Designing a Minibinder for a Cohnella MarR Family Regulator

How does a small protein grip a surface where greasy and charged side chains sit side by side? This site on a MarR family DNA-binding transcriptional regulator from Cohnella mixes aromatic rings with lysines, arginines and glutamates. A binder has to cover the nonpolar parts without leaving the charges short of water or partners.

Target sequence: MDLNDGAIGYLLSRAYFLHKKKATQLLEAFGITPEQYGILHQLNKQEGITQKALAELHGKDQTSIGKTLERLENKKLVIRKTDQVDRRAILLYLSSEGKALYEETFPVMQGLNGDLVDRITPEGNDQLTALLRKLNQALNS

Starting binder, 82 residues: ERFFSEEEALEIIELMRKVIEFLKEFFPGNEEPTALLEEFDEFLEELAKIEDEDPDEFFEDLKDFIVYFPYLVEFLARFRRN

Co-folded model of the target and the binder:
């Protein structure tokens, strides 16, 4: 990426740090980080998946996801269960404590998301999402 | 494993905050670069809060910010041209 044409690189980094700052501020009272919240959110949508599947859905490598999961397990928010069909597969679930915490934090994070979508419109959000996916593909080629 | 201990990483954050404060002196009366520098100072403050909840996330965010910082400095140079 060309640093002199760095408007897009700078804008992407700034947007990432600004979003992370706001999410961290909102979640501080609940004792979890933005990445930890992201795992709770994904597992609430789809429980009973492997760490590999979670990493793919979340868009992160397995090592990074594994560390976050270990911390969530230590907080008793996530639990692991052996798959009854494939006994070598470990499936991930929210604990009752994890579900309760997600129910408390979801409205707060939905508020942040809603504010962002309102500022750029639903149509703008769809366009931004599509362009970001194209950019990610271009950077991985 | 980690290049820095947690104590060393917090010391690095304090040093970067001092560097950010020093950089503001190059833009007296200029709102935009000062606001950008304050924005990154606020991020460093919030980053320190992550350390207690997830040290690995903290170190990854610190690493990403350290990699990004030269781009900020290069971008700020645009406000000195003239």
């Amino acid at each position: 990426m060309d640093l002199n044409d760095g408007a897009i690189g700078y804008l992407l980094s700034r947007a990432y740090f600004l979003h992370k700052k706001k999410a961290t501020q909102l979640l501080e009272a609940f004792g979890i980080t933005p990445e930890q919240y992201g795992i709770l959110h994904q597992l609430n949508k789809q429980e009973g998946i492997t760490q590999k599947a979670l990493a793919e859905l979340h868009g992160k490598d397995q090592t990074s996801i594994g560390k976050t999961l270990e911390r969530l397990e230590n907080k008793k928010l996530v639990i692991r269960k052996t798959d009854q069909v494939d006994r070598r597969a470990i499936l991930l679930y929210l604990s009752s404590e994890g579900k309760a915490l997600y129910e408390e934090t979801f409205p707060v994070m939905q508020g942040l998301n809603g504010d962002l979508v309102d500022r750029i419109t639903p149509e703008g959000n769809d366009q931004l999402t599509a362009l970001l996916r194209k950019l990610n593909q271009a950077l991985n080629s | 494993e980690r290049f820095f201990s947690e104590e060393e990483a917090l010391e690095i954050i304090e040093l970067m905050r001092k560097v950010i404060e020093f950089l503001k002196e190059f833009f007296p009366g200029n709102e935009e670069p000062t606001a950008l520098l304050e924005e990154f100072d606020e991020f460093l403050e919030e980053l320190a809060k992550i350390e207690d909840e997830d040290p690995d996330e903290f170190f990854e965010d610190l690493k990403d910010f350290i990699v990004y910082f030269p781009y900020l400095v290069e971008f700020l140079a645009r406000f000195r041209r003239n």

Every structure and every verdict on binding here comes from a prediction, not a measurement. The starting binder meets the target mainly through its second and third helices. Each round mutates the template, the best binder so far, and is judged against it.

Round 1. Binder Glu39 and Glu57 form salt bridges with target Arg14 and Lys20, respectively, while binder Glu46 rests on target Lys21 and Gln25, near the like charge of Glu28. What happens with E39Q, E46R and E57K? Result: Predicted affinity decreases, and the template stays. The variant cannot be placed reliably on the target. Losing both salt bridges and putting a lysine near target Lys20 probably costs more than any repulsion relieved.

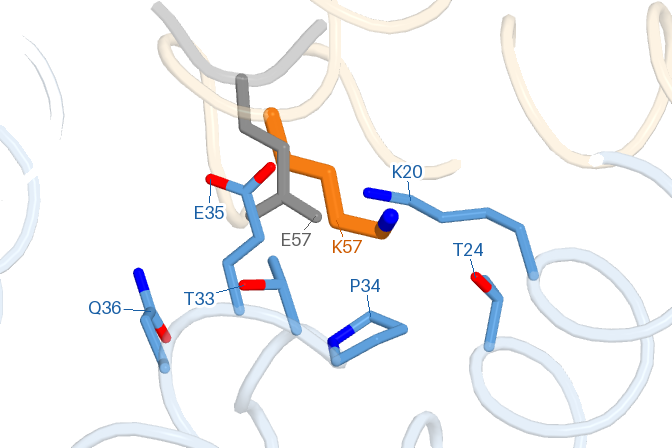
E57K, laid onto the template's pose, with the old side chain gray, the new one orange, and target residues including Lys20, Thr33 and Glu35 blue. Throughout, dashed lines are the polar contacts of just the one model drawn; some don't hold up in repeat predictions, and the text doesn't count them.

Round 2. On the binder, Glu46 still lies against target Lys21 and Gln25, Ile50 covers target Thr24, and Leu72 grazes target Tyr10. How do E46H, I50L and L72W fare? Result: The variant underperforms in silico and is set aside. Its position on the target is uncertain. New rings and altered branching may spoil the fit, but no single mutation can be blamed.

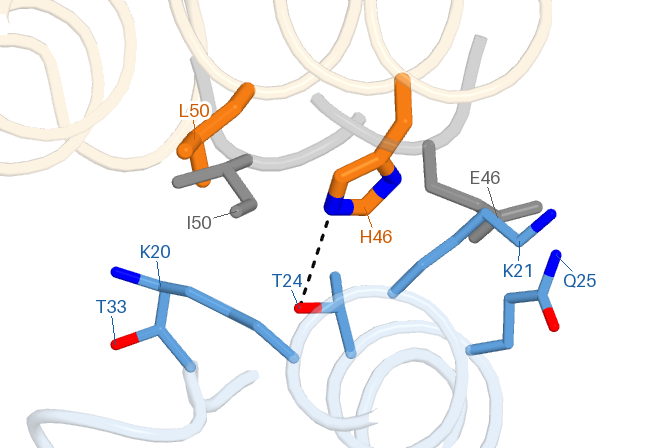
E46H and I50L with target Lys21, Thr24 and Gln25.

Round 3. Binder Tyr68 packs against target Ser13 and Phe17. What does removing its hydroxyl with Y68F do? Result: This lone mutation is predicted to boost binding greatly and enters the template. Phe68 keeps both contacts and adds target Tyr10 and Arg14. Elsewhere, binder Phe40 reaches target Leu18, and binder Glu39 switches its salt bridge from target Arg14 to Lys21. A hydroxyl is costly to bury without a partner, so the bare ring probably settles more snugly.

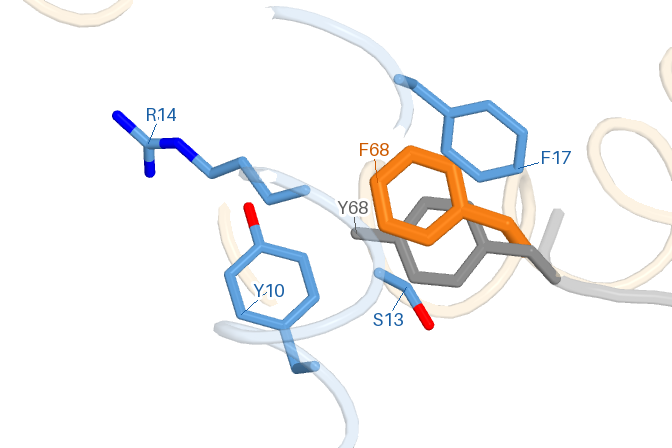
Y68F with target Tyr10, Ser13, Arg14 and Phe17.

Round 4. Binder Glu46 now touches target Lys21, Thr24 and Gln25, still near Glu28. Binder Asp64 leans on target Phe17, and binder Phe75 on target Tyr10. What follows from E46T, D64E and F75Y? Result: The set is computed to be favorable and is carried forward. Thr46 packs on target Thr24 and Gln25, while Glu64 and Tyr75 keep their predecessors' partners. Binder Asp61 loses a hydrogen bond to target Tyr16. Removing an acid near target Glu28 may contribute, although the effects are not separated.

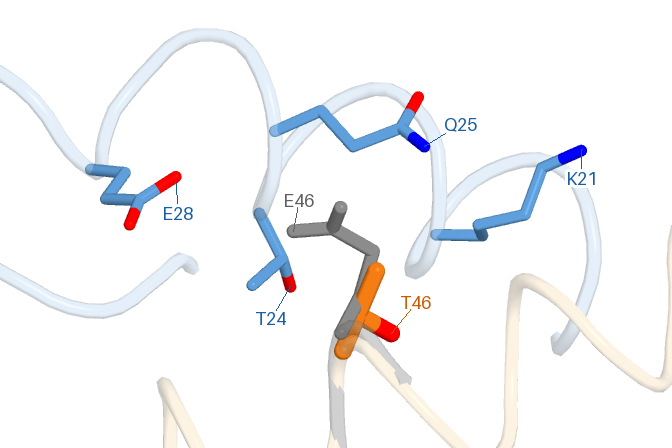
E46T with target Lys21, Thr24, Gln25 and Glu28.

Round 5. Binder Asp54 pairs with target Arg71. Binder Glu57 pairs with target Lys20 and hydrogen-bonds to target Thr33 and the backbone of Glu35, while binder Arg78 skims target Leu3. How does the binder respond to D54V, E57T and R78S? Result: Predicted affinity decreases sharply, so the template stands. No dependable binding arrangement emerges. The likely cause is the loss of two well-connected acids, whose salt bridges valine and threonine cannot supply.

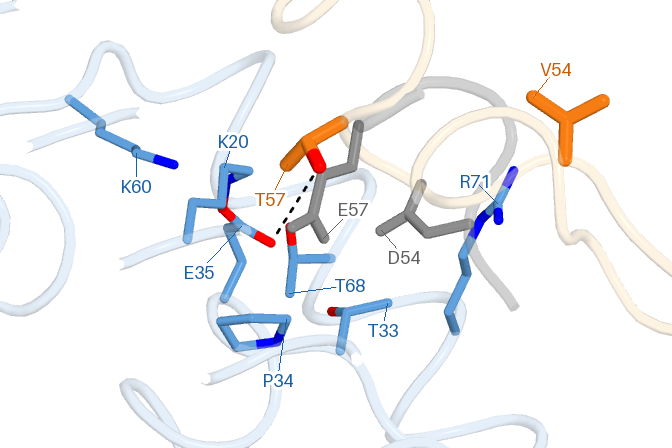
E57T and D54V with target Lys20, Thr33, Glu35 and Arg71.

Round 6. Binder Asp61 forms a salt bridge with target Lys20 but also sits near target Glu35. Binder Tyr71 brushes target Met1 and Tyr10, and binder Glu11 makes no lasting contact. What comes of E11R, D61T and Y71M? Result: The variant outperforms in silico and becomes the template. Thr61 hydrogen-bonds to target Lys20, Met71 packs on target Leu3 and Tyr10, and Arg11 stays out of the interface. Binder Glu64 gains a hydrogen bond to target Tyr16. Threonine plausibly satisfies the lysine without repelling Glu35, and flexible methionine may fit its neighbors better.

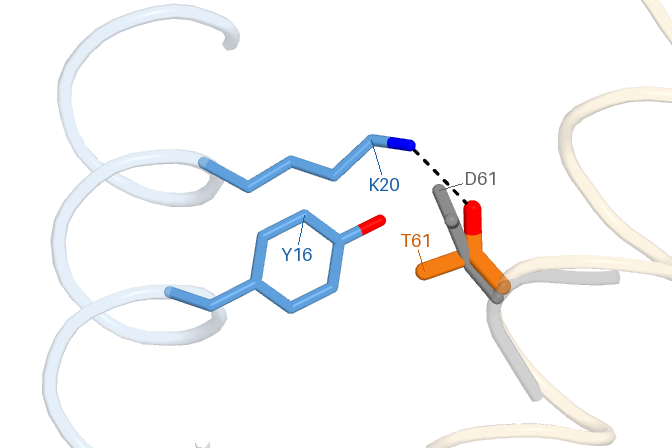
D61T with target Tyr16 and Lys20.

Round 7. Binder Lys49 only just reaches target Glu28. Does K49R make a difference? Result: Predicted affinity is essentially unchanged, and the template keeps its lysine. Arg49 forms a salt bridge with Glu28, while binder Glu53 trades a backbone hydrogen bond with target Gln36 for contact with target Thr33. An ion pair at the edge of an interface may add little, since water competes for both charges.

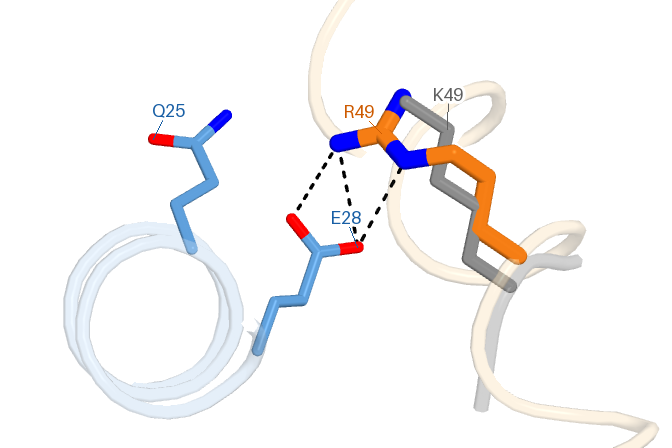
K49R with target Gln25 and Glu28.

Round 8. Binder Glu53 touches target Gly31, makes a backbone hydrogen bond with Gln36 and pairs with Lys75. Binder Pro55 rests on target Arg71, and binder Phe65 on target Phe17. What is the effect of E53G, P55V and F65L? Result: Together they are expected to hurt badly and are dropped. Gly53 and Val55 make only glancing contacts. Leu65 still meets target Phe17, but binder Phe40 loses target Arg14 and Leu18. Glycine offers no side chain and tends to loosen helices, and leucine may be a poor substitute for a ring.

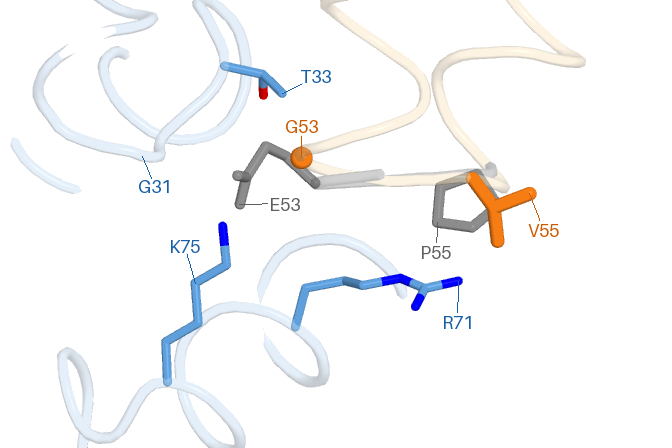
E53G and P55V with target Gly31, Thr33, Arg71 and Lys75.

Round 9. Binder Ala48 has no regular target partner, binder Phe65 lies on target Phe17, and binder Arg78 grazes target Asp5. Where do A48L, F65L and R78N lead? Result: They are predicted to diminish binding, and none is kept. Leu48 finds no partner, Leu65 stays on target Phe17, and Asn78 skims target Asn4. Binder Glu57 stops packing against target Lys20. F65L, shared with round 8, is a suspect, though the contacts give no clear explanation.

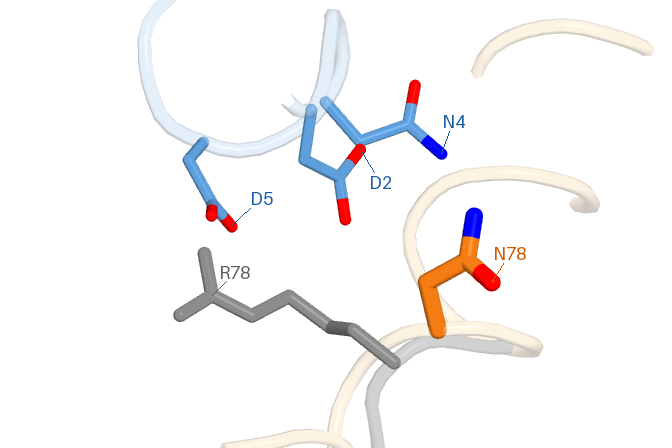
R78N with target Asp2, Asn4 and Asp5.

Round 10. Binder Glu53 retains its links to target Gly31, Gln36 and Lys75, whereas binder Glu45 and Phe79 make no stable target contact. How do E45D, E53L and F79I compare? Result: Predicted affinity increases, and all three join the template. Leu53 gives up the salt bridge and hydrogen bond and packs on target Gly31 and Thr33. Asp45 and Ile79 remain uninvolved. Nonpolar cover for this target loop is the likeliest explanation, although E53L is not tested alone.

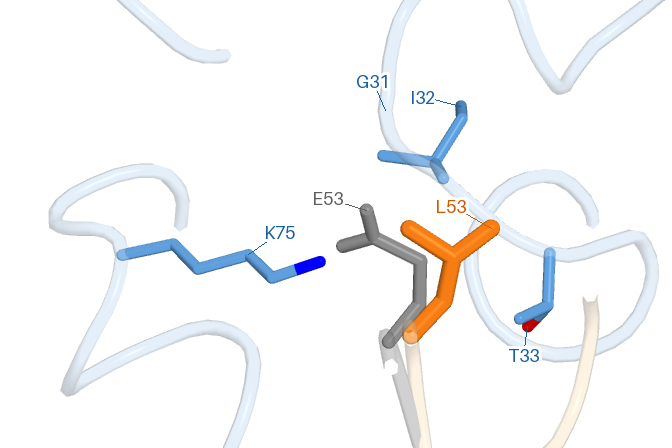
E53L with target Gly31, Ile32, Thr33 and Lys75.

Round 11. Binder Pro55 now barely meets target Arg71, binder Phe65 packs on target Phe17, and binder Pro70 has no consistent target contact. What happens under P55V, F65L and P70G? Result: The combination is computed to be strongly unfavorable and is discarded. Its placement is too uncertain to read contacts from. Replacing two prolines could reshape the third helix, and the ring at position 65 is again missing.

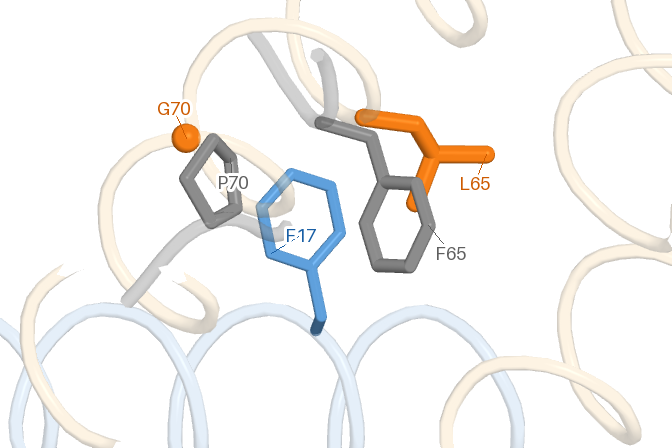
F65L and P70G with target Phe17.

Round 12. Binder Lys49 forms a salt bridge with target Glu28 in this template. Binder Pro55 brushes target Arg71, and binder Asn82 lacks a partner. What do K49R, P55V and N82Q change? Result: The variant performs about equally in silico, so the template is retained. Each new residue mirrors the contacts of the old. P55V appears tolerated, which directs suspicion toward its companions in rounds 8 and 11.

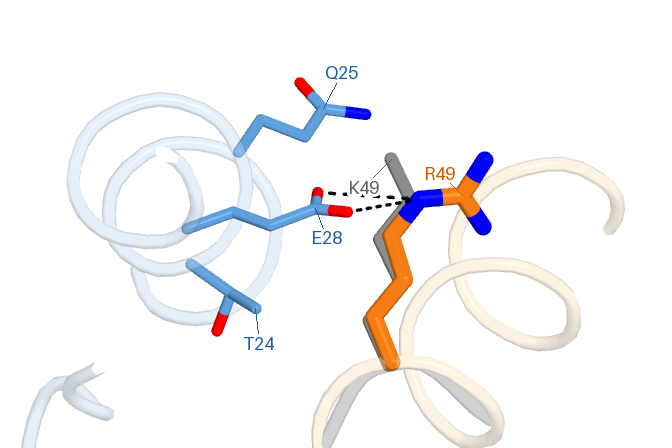
K49R with target Thr24, Gln25 and Glu28.

Round 13. Binder Arg2 and Phe3, in the opening loop, and Leu15, in the first helix, have no lasting hold on the target. How do R2H, F3I and L15E play out? Result: They are expected neither to help nor to hurt and are not adopted. None of the replacements engages the target steadily, which probably explains the indifference, although binder Arg78 gains contact with target Leu3.

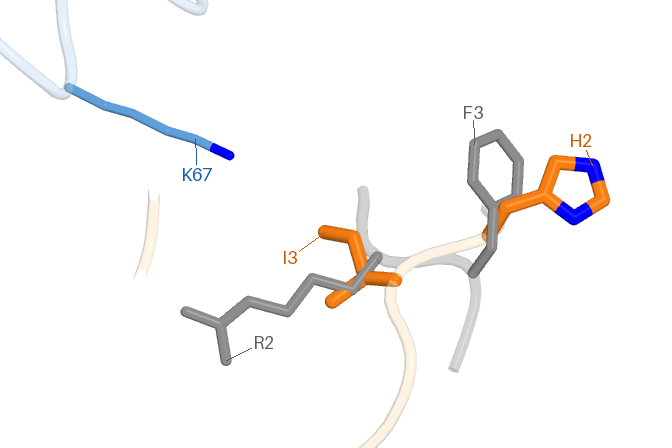
F3I and R2H with target Lys67.

Round 14. Binder Thr61 hydrogen-bonds to target Lys20, binder Phe65 sits against target Phe17, and binder Arg78 skims target Asp2. What is the outcome of T61D, F65L and R78K? Result: They are predicted to diminish binding substantially, and the template stays. Asp61 recovers the salt bridge with target Lys20, along with the repulsion from Glu35. Leu65 still touches target Phe17, Lys78 has no steady partner, and binder Phe40 again loses target Arg14 and Leu18. Both the restored acid and the missing ring may contribute.

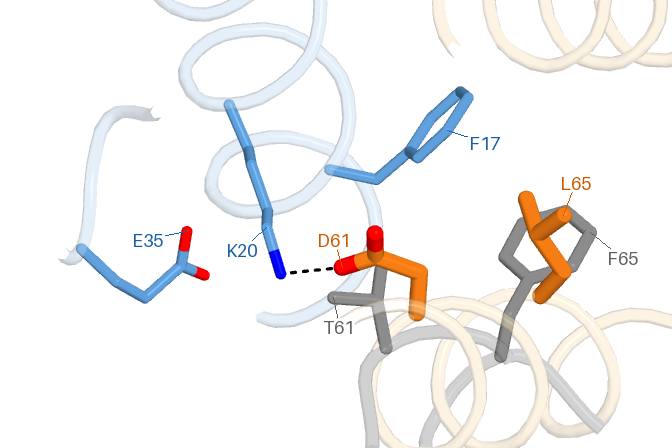
T61D and F65L with target Phe17, Lys20 and Glu35.

Round 15. Binder Lys49 pairs with target Glu28, while binder Asp41 and Asn82 have no regular partners. What do D41L, K49R and N82Q bring? Result: Predicted affinity holds about level, and nothing is carried forward. Arg49 keeps the salt bridge, Leu41 and Gln82 stay clear of the target, and binder Thr46 picks up a hydrogen bond to target Gln25. Lysine and arginine again seem interchangeable here.

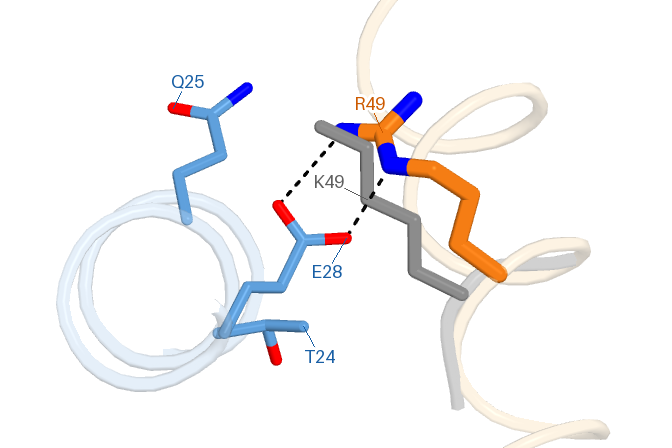
K49R with target Thr24, Gln25 and Glu28.

Round 16. Binder Leu53 covers target Gly31 and Thr33. Binder Glu64 hydrogen-bonds to target Tyr16 and leans on Phe17, and binder Glu1 makes no persistent contact. How does the design fare with E1Y, L53I and E64Y? Result: It underperforms in silico by a wide margin and is set aside. The prediction does not settle on a trustworthy complex. Isoleucine branches closer to the backbone than leucine and may fit poorly, while tyrosine may be too bulky at position 64.

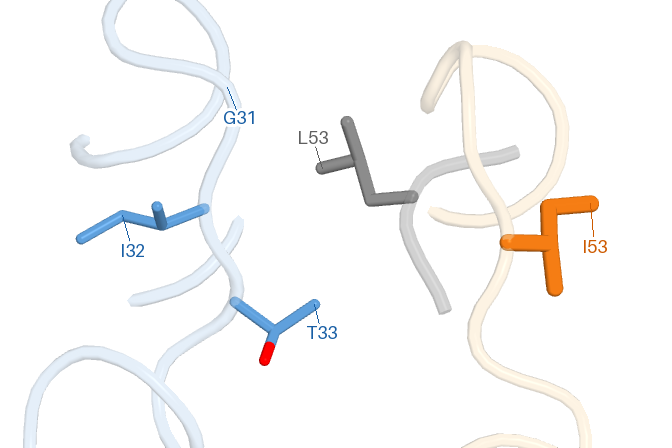
L53I with target Gly31, Ile32 and Thr33.

Round 17. Binder Leu36 packs on target Arg14, binder Leu53 on target Gly31 and Thr33, and binder Glu64 meets target Tyr16 and Phe17. What results from L36V, L53K and E64W? Result: The set is expected to hurt, and the template is unchanged. Val36 and Lys53 preserve the old contacts, but Trp64 only grazes target Phe17 and lacks the hydrogen bond to Tyr16. That loss may matter, as may a positive charge at position 53, where glutamate once paired with target Lys75.

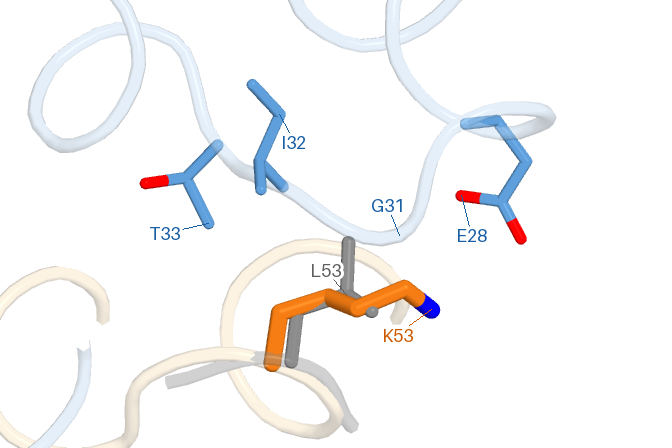
L53K with target Glu28, Gly31, Ile32 and Thr33.

The best design is the template from round 10, carrying E11R, E45D, E46T, E53L, D61T, D64E, Y68F, Y71M, F75Y and F79I. It has a confidently modelled interface and far outperforms the starting binder in silico.

Final binder: ERFFSEEEALRIIELMRKVIEFLKEFFPGNEEPTALLEEFDEFLDTLAKIEDLDPDEFFETLKEFIVFFPMLVEYLARIRRN

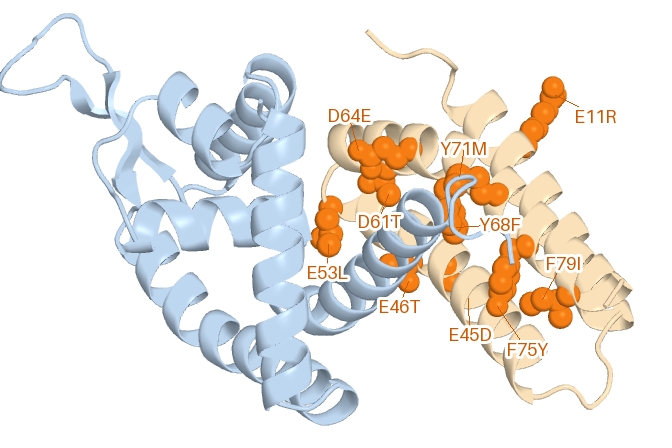
The final complex, with the target pale blue, the binder pale orange, and side chains that differ from the start as orange spheres.

What does this target want? The predictions favor a nonpolar core over target Tyr10, Arg14, Phe17 and Leu18. The clearest evidence is for phenylalanine rather than tyrosine at binder position 68. Binder Phe40, Phe43 and Phe65 extend this core, while Met71, Leu72 and Tyr75 surround target Tyr10. Every variant containing F65L has lower predicted affinity, though that mutation never appears alone.

Around the core, the predictions favor keeping binder acids with good partners: Asp54 with target Arg71, Glu57 with target Lys20 and Thr33, and Glu64 with target Tyr16. Binder Glu39 and Glu42 also pair with target Lys21. Neutral threonine seems to suit binder positions 46 and 61, near target Glu28 and Glu35, and leucine suits position 53, over target Gly31 and Thr33. Either lysine or arginine serves at binder position 49.

Judging from the combined mutations, it is best to avoid removing the acids at binder positions 54 and 57, putting large rings at 64, or replacing Leu53 with glycine, isoleucine or lysine. Extra salt bridges are no guarantee of higher predicted affinity, and the same caution applies to their loss: what appears to count is how each side chain fits all of its neighbors.